Student: The target is a DUF982 domain-containing protein from Rhizobium sp. Root1220: MRWTAPVAIRIGKRSSEFVHGPDEAIFFLEHRWPCNKGAQFEVARRRCVEAINQLEHPETAREAFIAAADEAKVLA

The starting binder is a nanobody, numbered sequentially along its chain: QVQLQESGGGLVQPGGSLRLSCAASGTPISRLLVGWYRQAPGKERELVASIGTNGFLGYAESVEGRFTISRDNVKNTLYLQMNSLKPEDTAMYYCRDLLTDSWGQGTQVTVSS

The two are predicted to dock like this:
Amino acid sequence: MRWTAPVAIRIGKRSSEFVHGPDEAIFFLEHRWPCNKGAQFEVARRRCVEAINQLEHPETAREAFIAAADEAKVLA
Amino acid sequence: QVQLQESGGGLVQPGGSLRLSCAASGTPISRLLVGWYRQAPGKERELVASIGTNGFLGYAESVEGRFTISRDNVKNTLYLQMNSLKPEDTAMYYCRDLLTDSWGQGTQVTVSS
């Protein structure tokens, strides 16, 4: 499952990454995300799980991931 | 509801190899977001490797190039091929489905001369 357009993020000193869908988003949320996780982080994780389980539109998960990335200051 | 069972752990010398298996039941493994985690004594569990429903691979930096995650959809099994093992790889290894947050019971890997 892939989004129509990827989301560009940059975490710490790493190069920018393109996140192409909910599976990749969950990887970054779980294992690369900055430690000050907020409410948008939790919404994004839930929406991405729902999208993979076909309980939510993939683009809704994309919007939630962007909001989490904005909250964490990692939008590129 | 998914059930996960690890196997393949053991004692191995530095530089050696092991292959871990995680048998999944209850759901096709192709529909899971599964990964391997490890916990060394006195440390928190950490990601080792994961594989997404679309085949996306994620590795911890400490194992990249040495470990390979894969799955066999016919056997419904997740694998971790561990090469060039180091004493630092000594840990209890768990498989996990990130979508349901289900864990296996773990298999011990000990790397010691």
């Amino acid at each position: 499952m892939r989004w129509t357009a990827p989301v560009a993020i940059r975490i710490g000193k790493r190069s920018s990454e393109f996140v192409h869908g909910p599976d990749e988003a969950i990887f970054f949320l779980e294992h690369r995300w900055p430690c000050n996780k907020g409410a948008q982080f939790e919404v994004a994780r839930r929406r991405c799980v729902e999208a993979i389980n076909q309980l939510e539109h993939p683009e809704t998960a994309r919007e939630a991931f962007i909001a989490a990335a904005d909250e964490a200051k990692v939008l590129a | 509801q998914v059930q996960l069972q690890e196997s393949g752990g053991g004692l191995v010398q530095p530089g050696g190899s092991l292959r871990l298996s995680c048998a999944a039941s209850g759901t096709p493994i192709s529909r899971l977001l599964v990964g391997w985690y490890r916990q060394a004594p006195g440390k928190e569990r950490e990601l080792v490797a994961s594989i997404g429903t679309n085949g996306f691979l994620g590795y911890a930096e400490s194992v990249e190039g040495r470990f390979t995650i894969s799955r066999d959809n016919v056997k419904n099994t997740l694998y971790l091929q561990m090469n060039s093992l180091k004493p630092e790889d000594t840990a209890m290894y768990y498989c996990r489905d990130l979508l349901t947050d289900s864990w296996g019971q773990g298999t011990q890997v000990t790397v010691s001369s």

Where do they meet?

Tutor: Mainly on the target's helices, where F27, I26, V49 and I52 offer hydrophobic surface among charged D23, E24, E30 and R45. Target loops add R14, H31 and R32. All structures and binding effects here are computed, not measured.

Student: In the binder's CDR2, N54 rests against target D23, and F56 against E24 and F27. Is N54D/F56W predicted to bind more strongly?

Tutor: No, it appears to bind more weakly, and no reliable pose emerges. Aspartate may be repelled by target D23, though the two substitutions cannot be separated here.

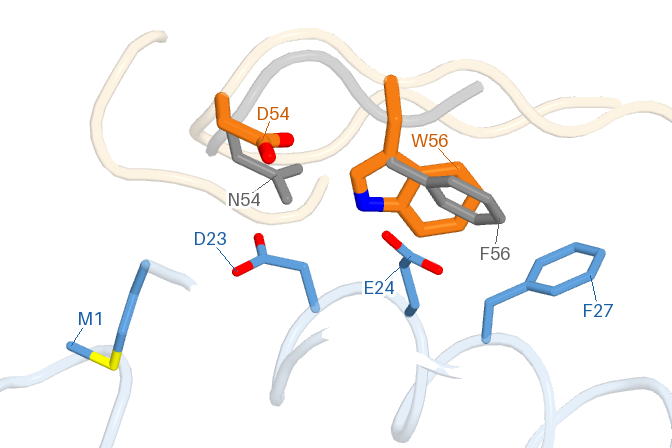
N54D/F56W overlaid on the parent's pose near target D23, E24 and F27, with old side chains gray, new ones orange and target residues blue. Each close-up shows one of several predicted models, with close polar atoms joined by dashes; the text counts only contacts that most of the models share.

Student: L99, in CDR3, packs against target V49 and I52. Is L99Y likely to make the binder stickier?

Tutor: No, likely less sticky, with an uncertain pose. Tyrosine may be too bulky or polar for this aliphatic patch.

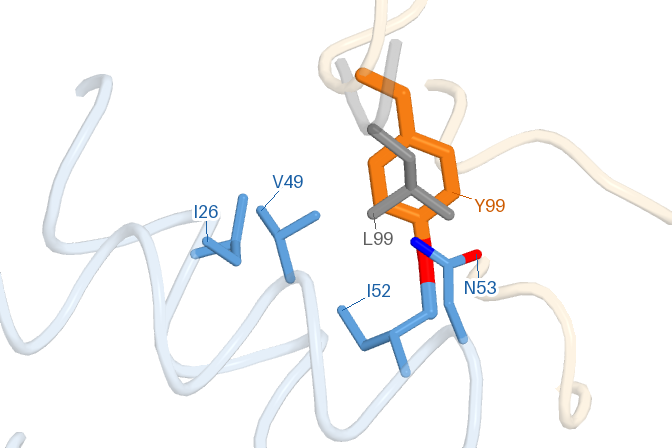
L99Y with target V49, I52 and N53.

Student: Is F56K, replacing the ring against target E24 and F27, predicted to bind worse than the parent sequence?

Tutor: Yes, worse, and the model cannot place it confidently. Lysine could pair with target E24, but that probably cannot replace aromatic packing.

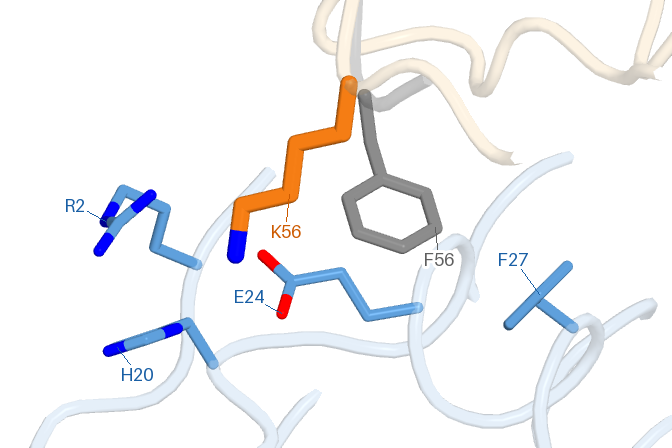
F56K overlaid on the parent's pose near target E24 and F27.

Student: In CDR2, G58 grazes target F27, and Y59 makes a backbone hydrogen bond with target R32. Does G58Y/Y59Q favour or disfavour complex formation?

Tutor: Neither, by prediction, so the parent sequence stays. Y58 packs on target F27, but Q59 finds no steady partner and binder E61 loses its salt bridge to target R14. Gains and losses may cancel.

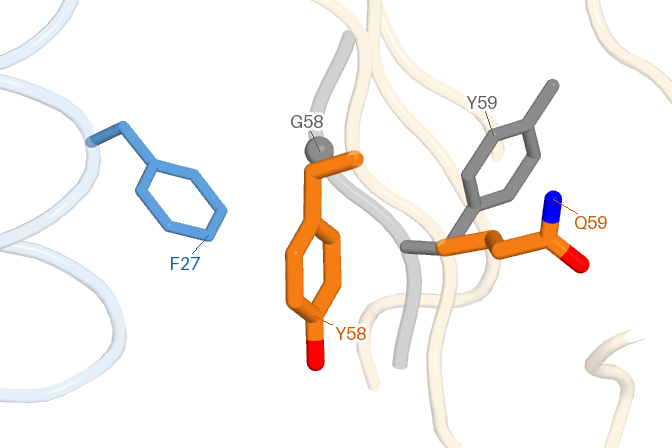
G58Y/Y59Q with target F27.

Student: G52, in CDR2, only brushes target D23. Does G52K help or hinder binding?

Tutor: It is predicted to hinder it, leaving no dependable pose. Despite the acid nearby, there may be little room for a side chain.

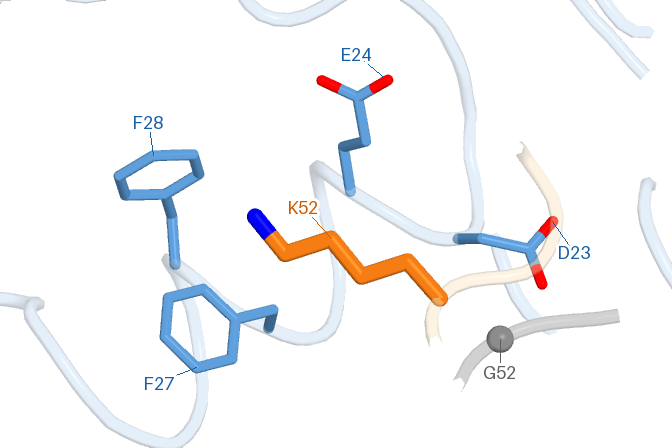
G52K overlaid on the parent's pose near target D23, E24 and F27.

Student: Binder G52 and N54 both lie by target D23. Is G52S/N54Q predicted to bind more strongly?

Tutor: No, it appears weaker, with no settled pose. Both residues grow, so crowding is plausible, but either could be responsible.

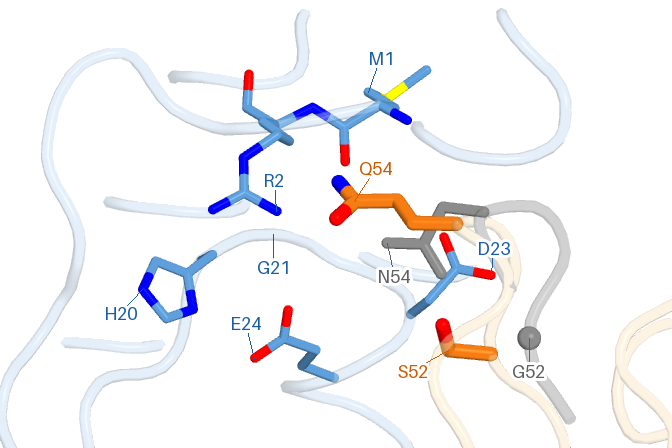
G52S/N54Q overlaid on the parent's pose near target D23 and E24.

Student: S50, in CDR2, hardly reaches target F27. Is S50N likely to be stickier?

Tutor: No, likely less sticky, and its placement is uncertain. A short polar amide is probably a poor neighbour for that ring.

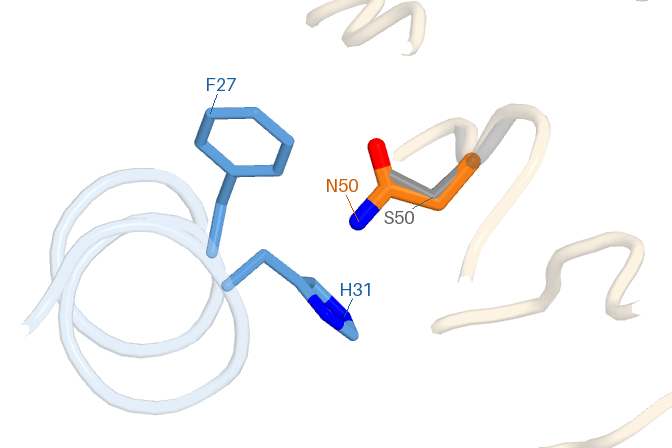
S50N with target F27 and H31.

Student: L33, in CDR1, packs on target I26, while S50 skims F27. Is L33I/S50Y expected to bind worse?

Tutor: No, about equally, and it is not kept. I33 packs against target V49 and I52, while Y50 covers I26 and F27 and hydrogen-bonds to the D23 backbone. Binder Y59 loses its bond to target R32. The extra contacts bring no clear predicted benefit.

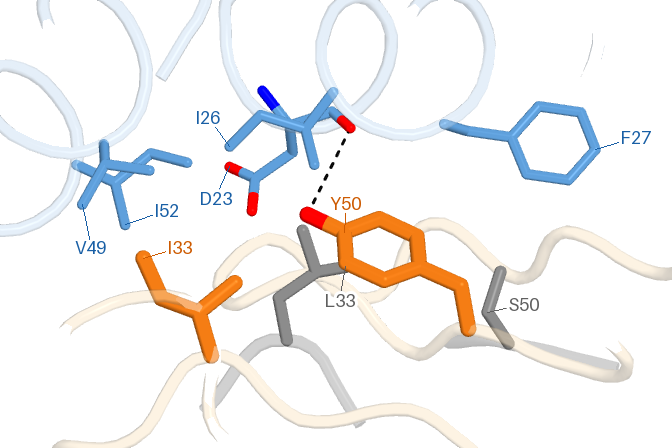
L33I/S50Y with target D23, I26, F27, V49 and I52.

Student: Does S50Q, at that same light contact with target F27, favour complex formation?

Tutor: The prediction is essentially unchanged, so S50 stays. Glutamine only skims target D23, I26, F27 and H31, perhaps too polar to pack well. Binder L98 gains target I26, while binder R96 loses its salt bridge to E30.

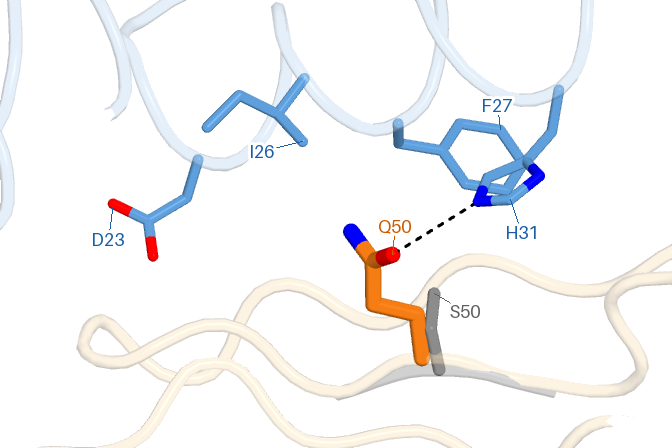
S50Q with target D23, I26, F27 and H31.

Student: Y59 has its backbone bond with target R32. R96, in CDR3, pairs with target E30 but sits near the like-charged R45. How does Y59S/R96G affect binding?

Tutor: It is predicted to disfavour binding, with no trustworthy pose. Removing two large side chains may cost support or loosen the loops, but their shares are unknown.

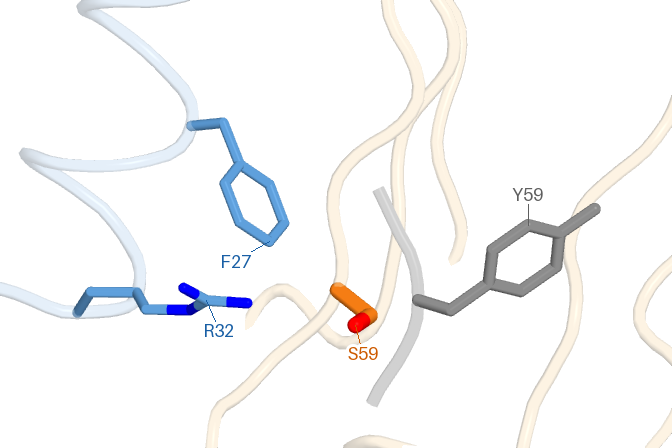
Y59S with target F27 and R32.

Student: Is S50M, where serine just grazes target F27, predicted to bind more strongly?

Tutor: Yes, it appears to bind far more strongly and becomes the parent sequence. M50 packs on target F27. Binder Y37 gains a hydrogen bond to target E30, and L98 a backbone one to target R45, while Y59 loses its bond to R32. A flexible, nonpolar chain probably fits against the ring better than amides or rigid tyrosine.

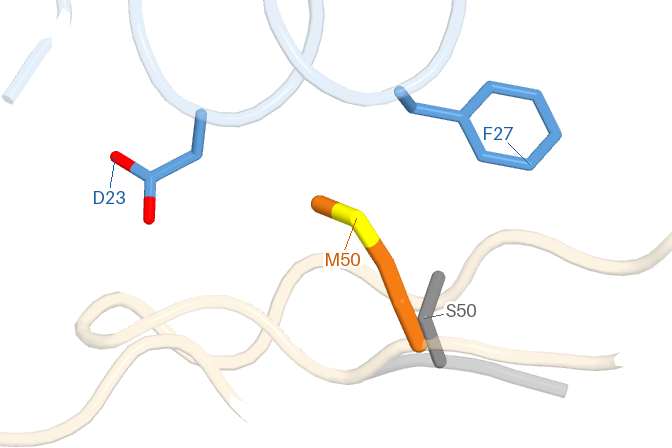
S50M with target D23 and F27.

Student: N54 starts out against target D23. Is N54K likely to make this parent stickier?

Tutor: No, likely less sticky. Lysine merely brushes target M1 and D23 and forms no salt bridge. Compact asparagine seems to fit better.

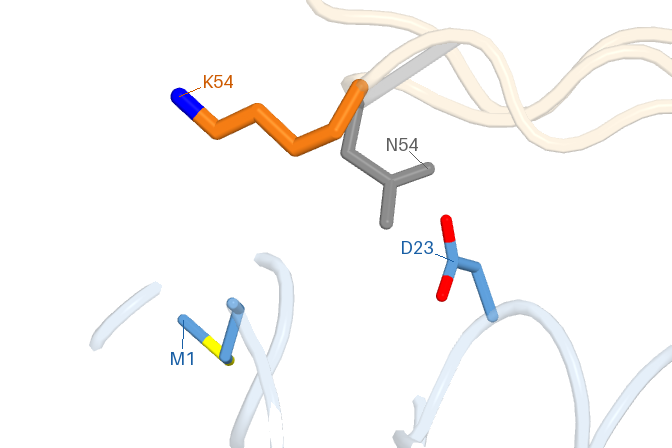
N54K with target M1 and D23.

Student: G58 lightly touches target F27, and Y59 now grazes F27 and H31. Is G58R/Y59F predicted to be worse?

Tutor: No, equivalent, and it is not adopted. R58 forms a salt bridge with target E17 and packs on F27, while F59 makes no lasting contact. Binder Y37 trades target E30 for H31. An exposed salt bridge may add little, since water competes for both charges.

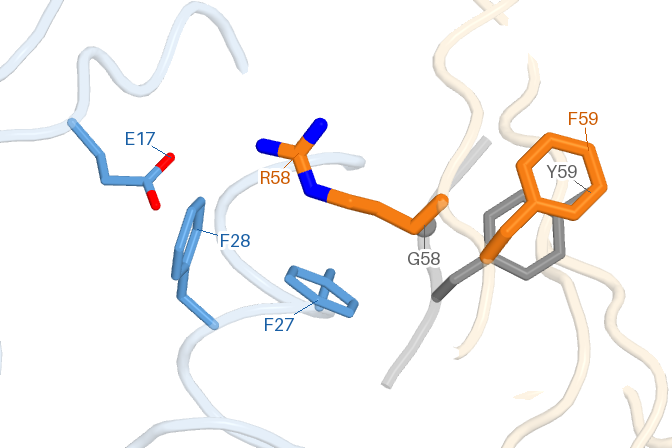
G58R/Y59F with target E17, F27 and F28.

Student: L33 now lies against target D23 and I26. Is complex formation favoured by L33M?

Tutor: It appears unaffected, so leucine stays. Methionine keeps both contacts, suggesting that a similar hydrophobic chain serves equally well.

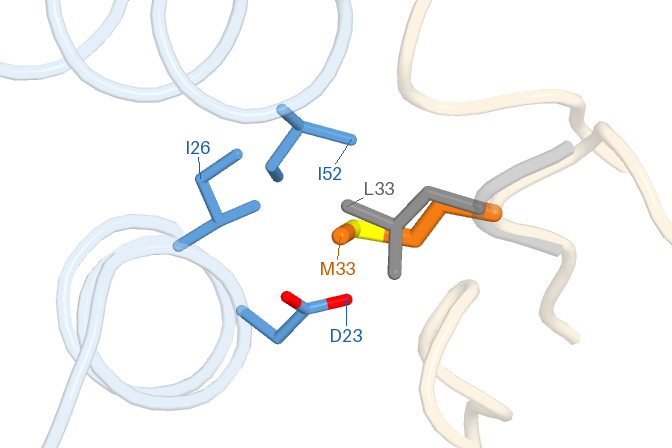
L33M with target D23, I26 and I52.

Student: F56 covers target E24 and F27, and L99 covers V49 and I52. Does F56I/L99Y help or hurt?

Tutor: It is predicted to hurt badly, and no convincing pose forms. L99Y is unfavourable alone in the starting design, and losing the ring at 56 may add to that.

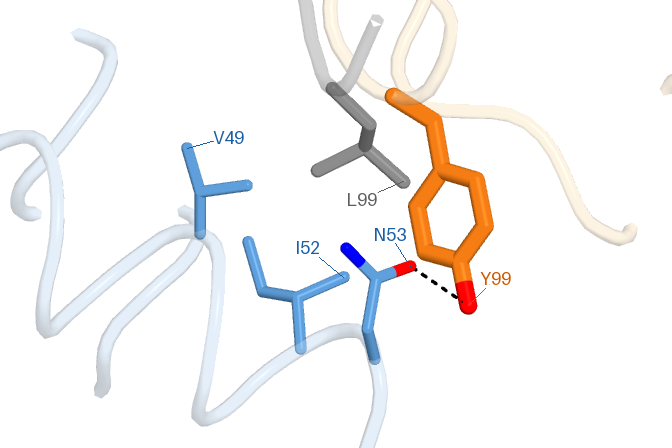
L99Y with target V49, I52 and N53.

Student: L98, in CDR3, packs on target E30 and has a backbone hydrogen bond with R45. Is L98I predicted to bind more strongly?

Tutor: No, it appears weaker. Isoleucine packs on target I26 but loses both earlier contacts. Branching close to the backbone may shift the loop.

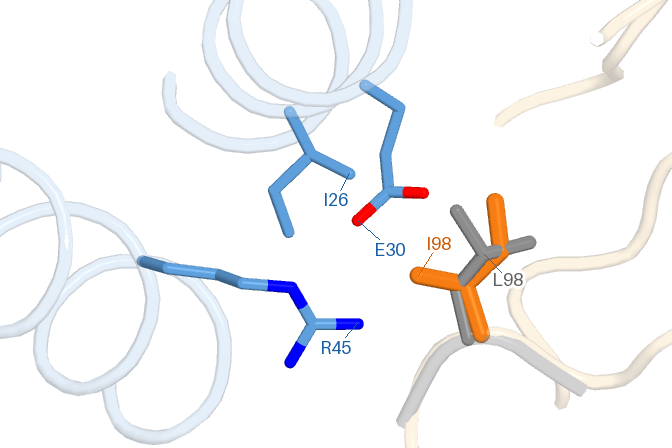
L98I with target I26, E30 and R45.

Student: F56 lies on target E24 and F27, and R96 pairs with target E30 near R45. Is F56W/R96K likely to be stickier?

Tutor: Yes, likely stickier, and it becomes the parent sequence. W56 keeps the same partners. K96 loses the salt bridge and remains near target R45, which now pairs with binder D101. The broader ring or the new pairing may help, but neither substitution is tested alone. This also hints that N54D is the liability in N54D/F56W, although the parents differ.

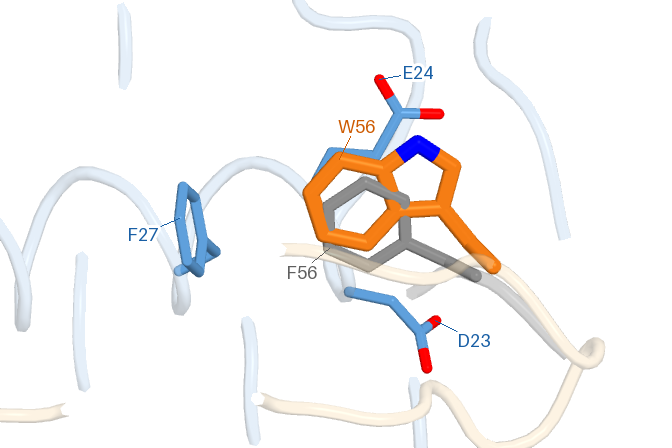
F56W with target D23, E24 and F27.

Student: L33 packs on target D23 and I26, and G52 brushes D23. Is L33K/G52V predicted to bind worse?

Tutor: Yes, far worse, with no reliable pose. A charge beside target I26, crowding at binder position 52, or both could explain it.

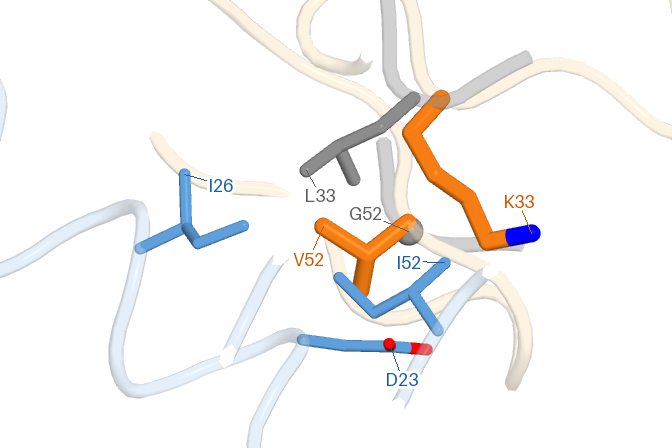
L33K/G52V with target D23, I26 and I52.

Student: Which candidate comes out best?

Tutor: The one carrying S50M/F56W/R96K, predicted to bind far better than the start, with moderate confidence in its interface: QVQLQESGGGLVQPGGSLRLSCAASGTPISRLLVGWYRQAPGKERELVAMIGTNGWLGYAESVEGRFTISRDNVKNTLYLQMNSLKPEDTAMYYCKDLLTDSWGQGTQVTVSS

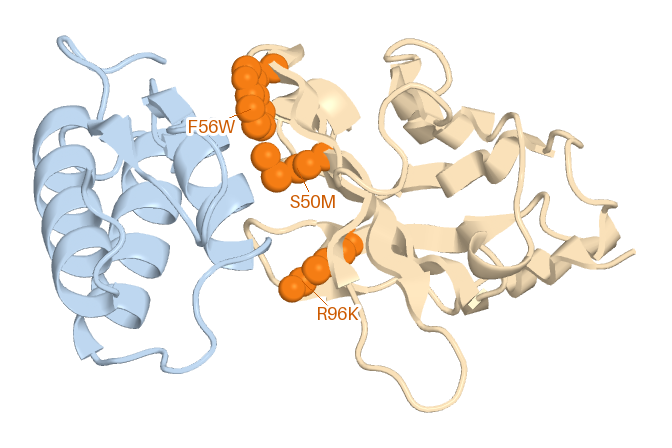
The final complex, with the target pale blue, the binder pale orange and substituted side chains as orange spheres.

Student: What does this target want from a binder?

Tutor: The predictions favour hydrophobic cover for target F27, from binder L47, a flexible methionine at 50 and an aromatic ring at 56. Methionine 50 is the clearest single gain. They also favour leucine or methionine at 33 against target I26, and leucines at 98 and 99, the latter against target V49 and I52.

Around that core, the model has binder T53 hydrogen-bonding to target D23, Y37 to target E30, E61 pairing with target R14 and R32, and D101 with target R45.

The predictions favour keeping G52 and N54, since every candidate that changes either fares worse. They argue against asparagine at 50, isoleucine at 98, tyrosine at 99, and lysine at 52, 54 or 56 placed near the target's acids. Extra contacts from position 58 bring no net predicted gain in the pairs tried.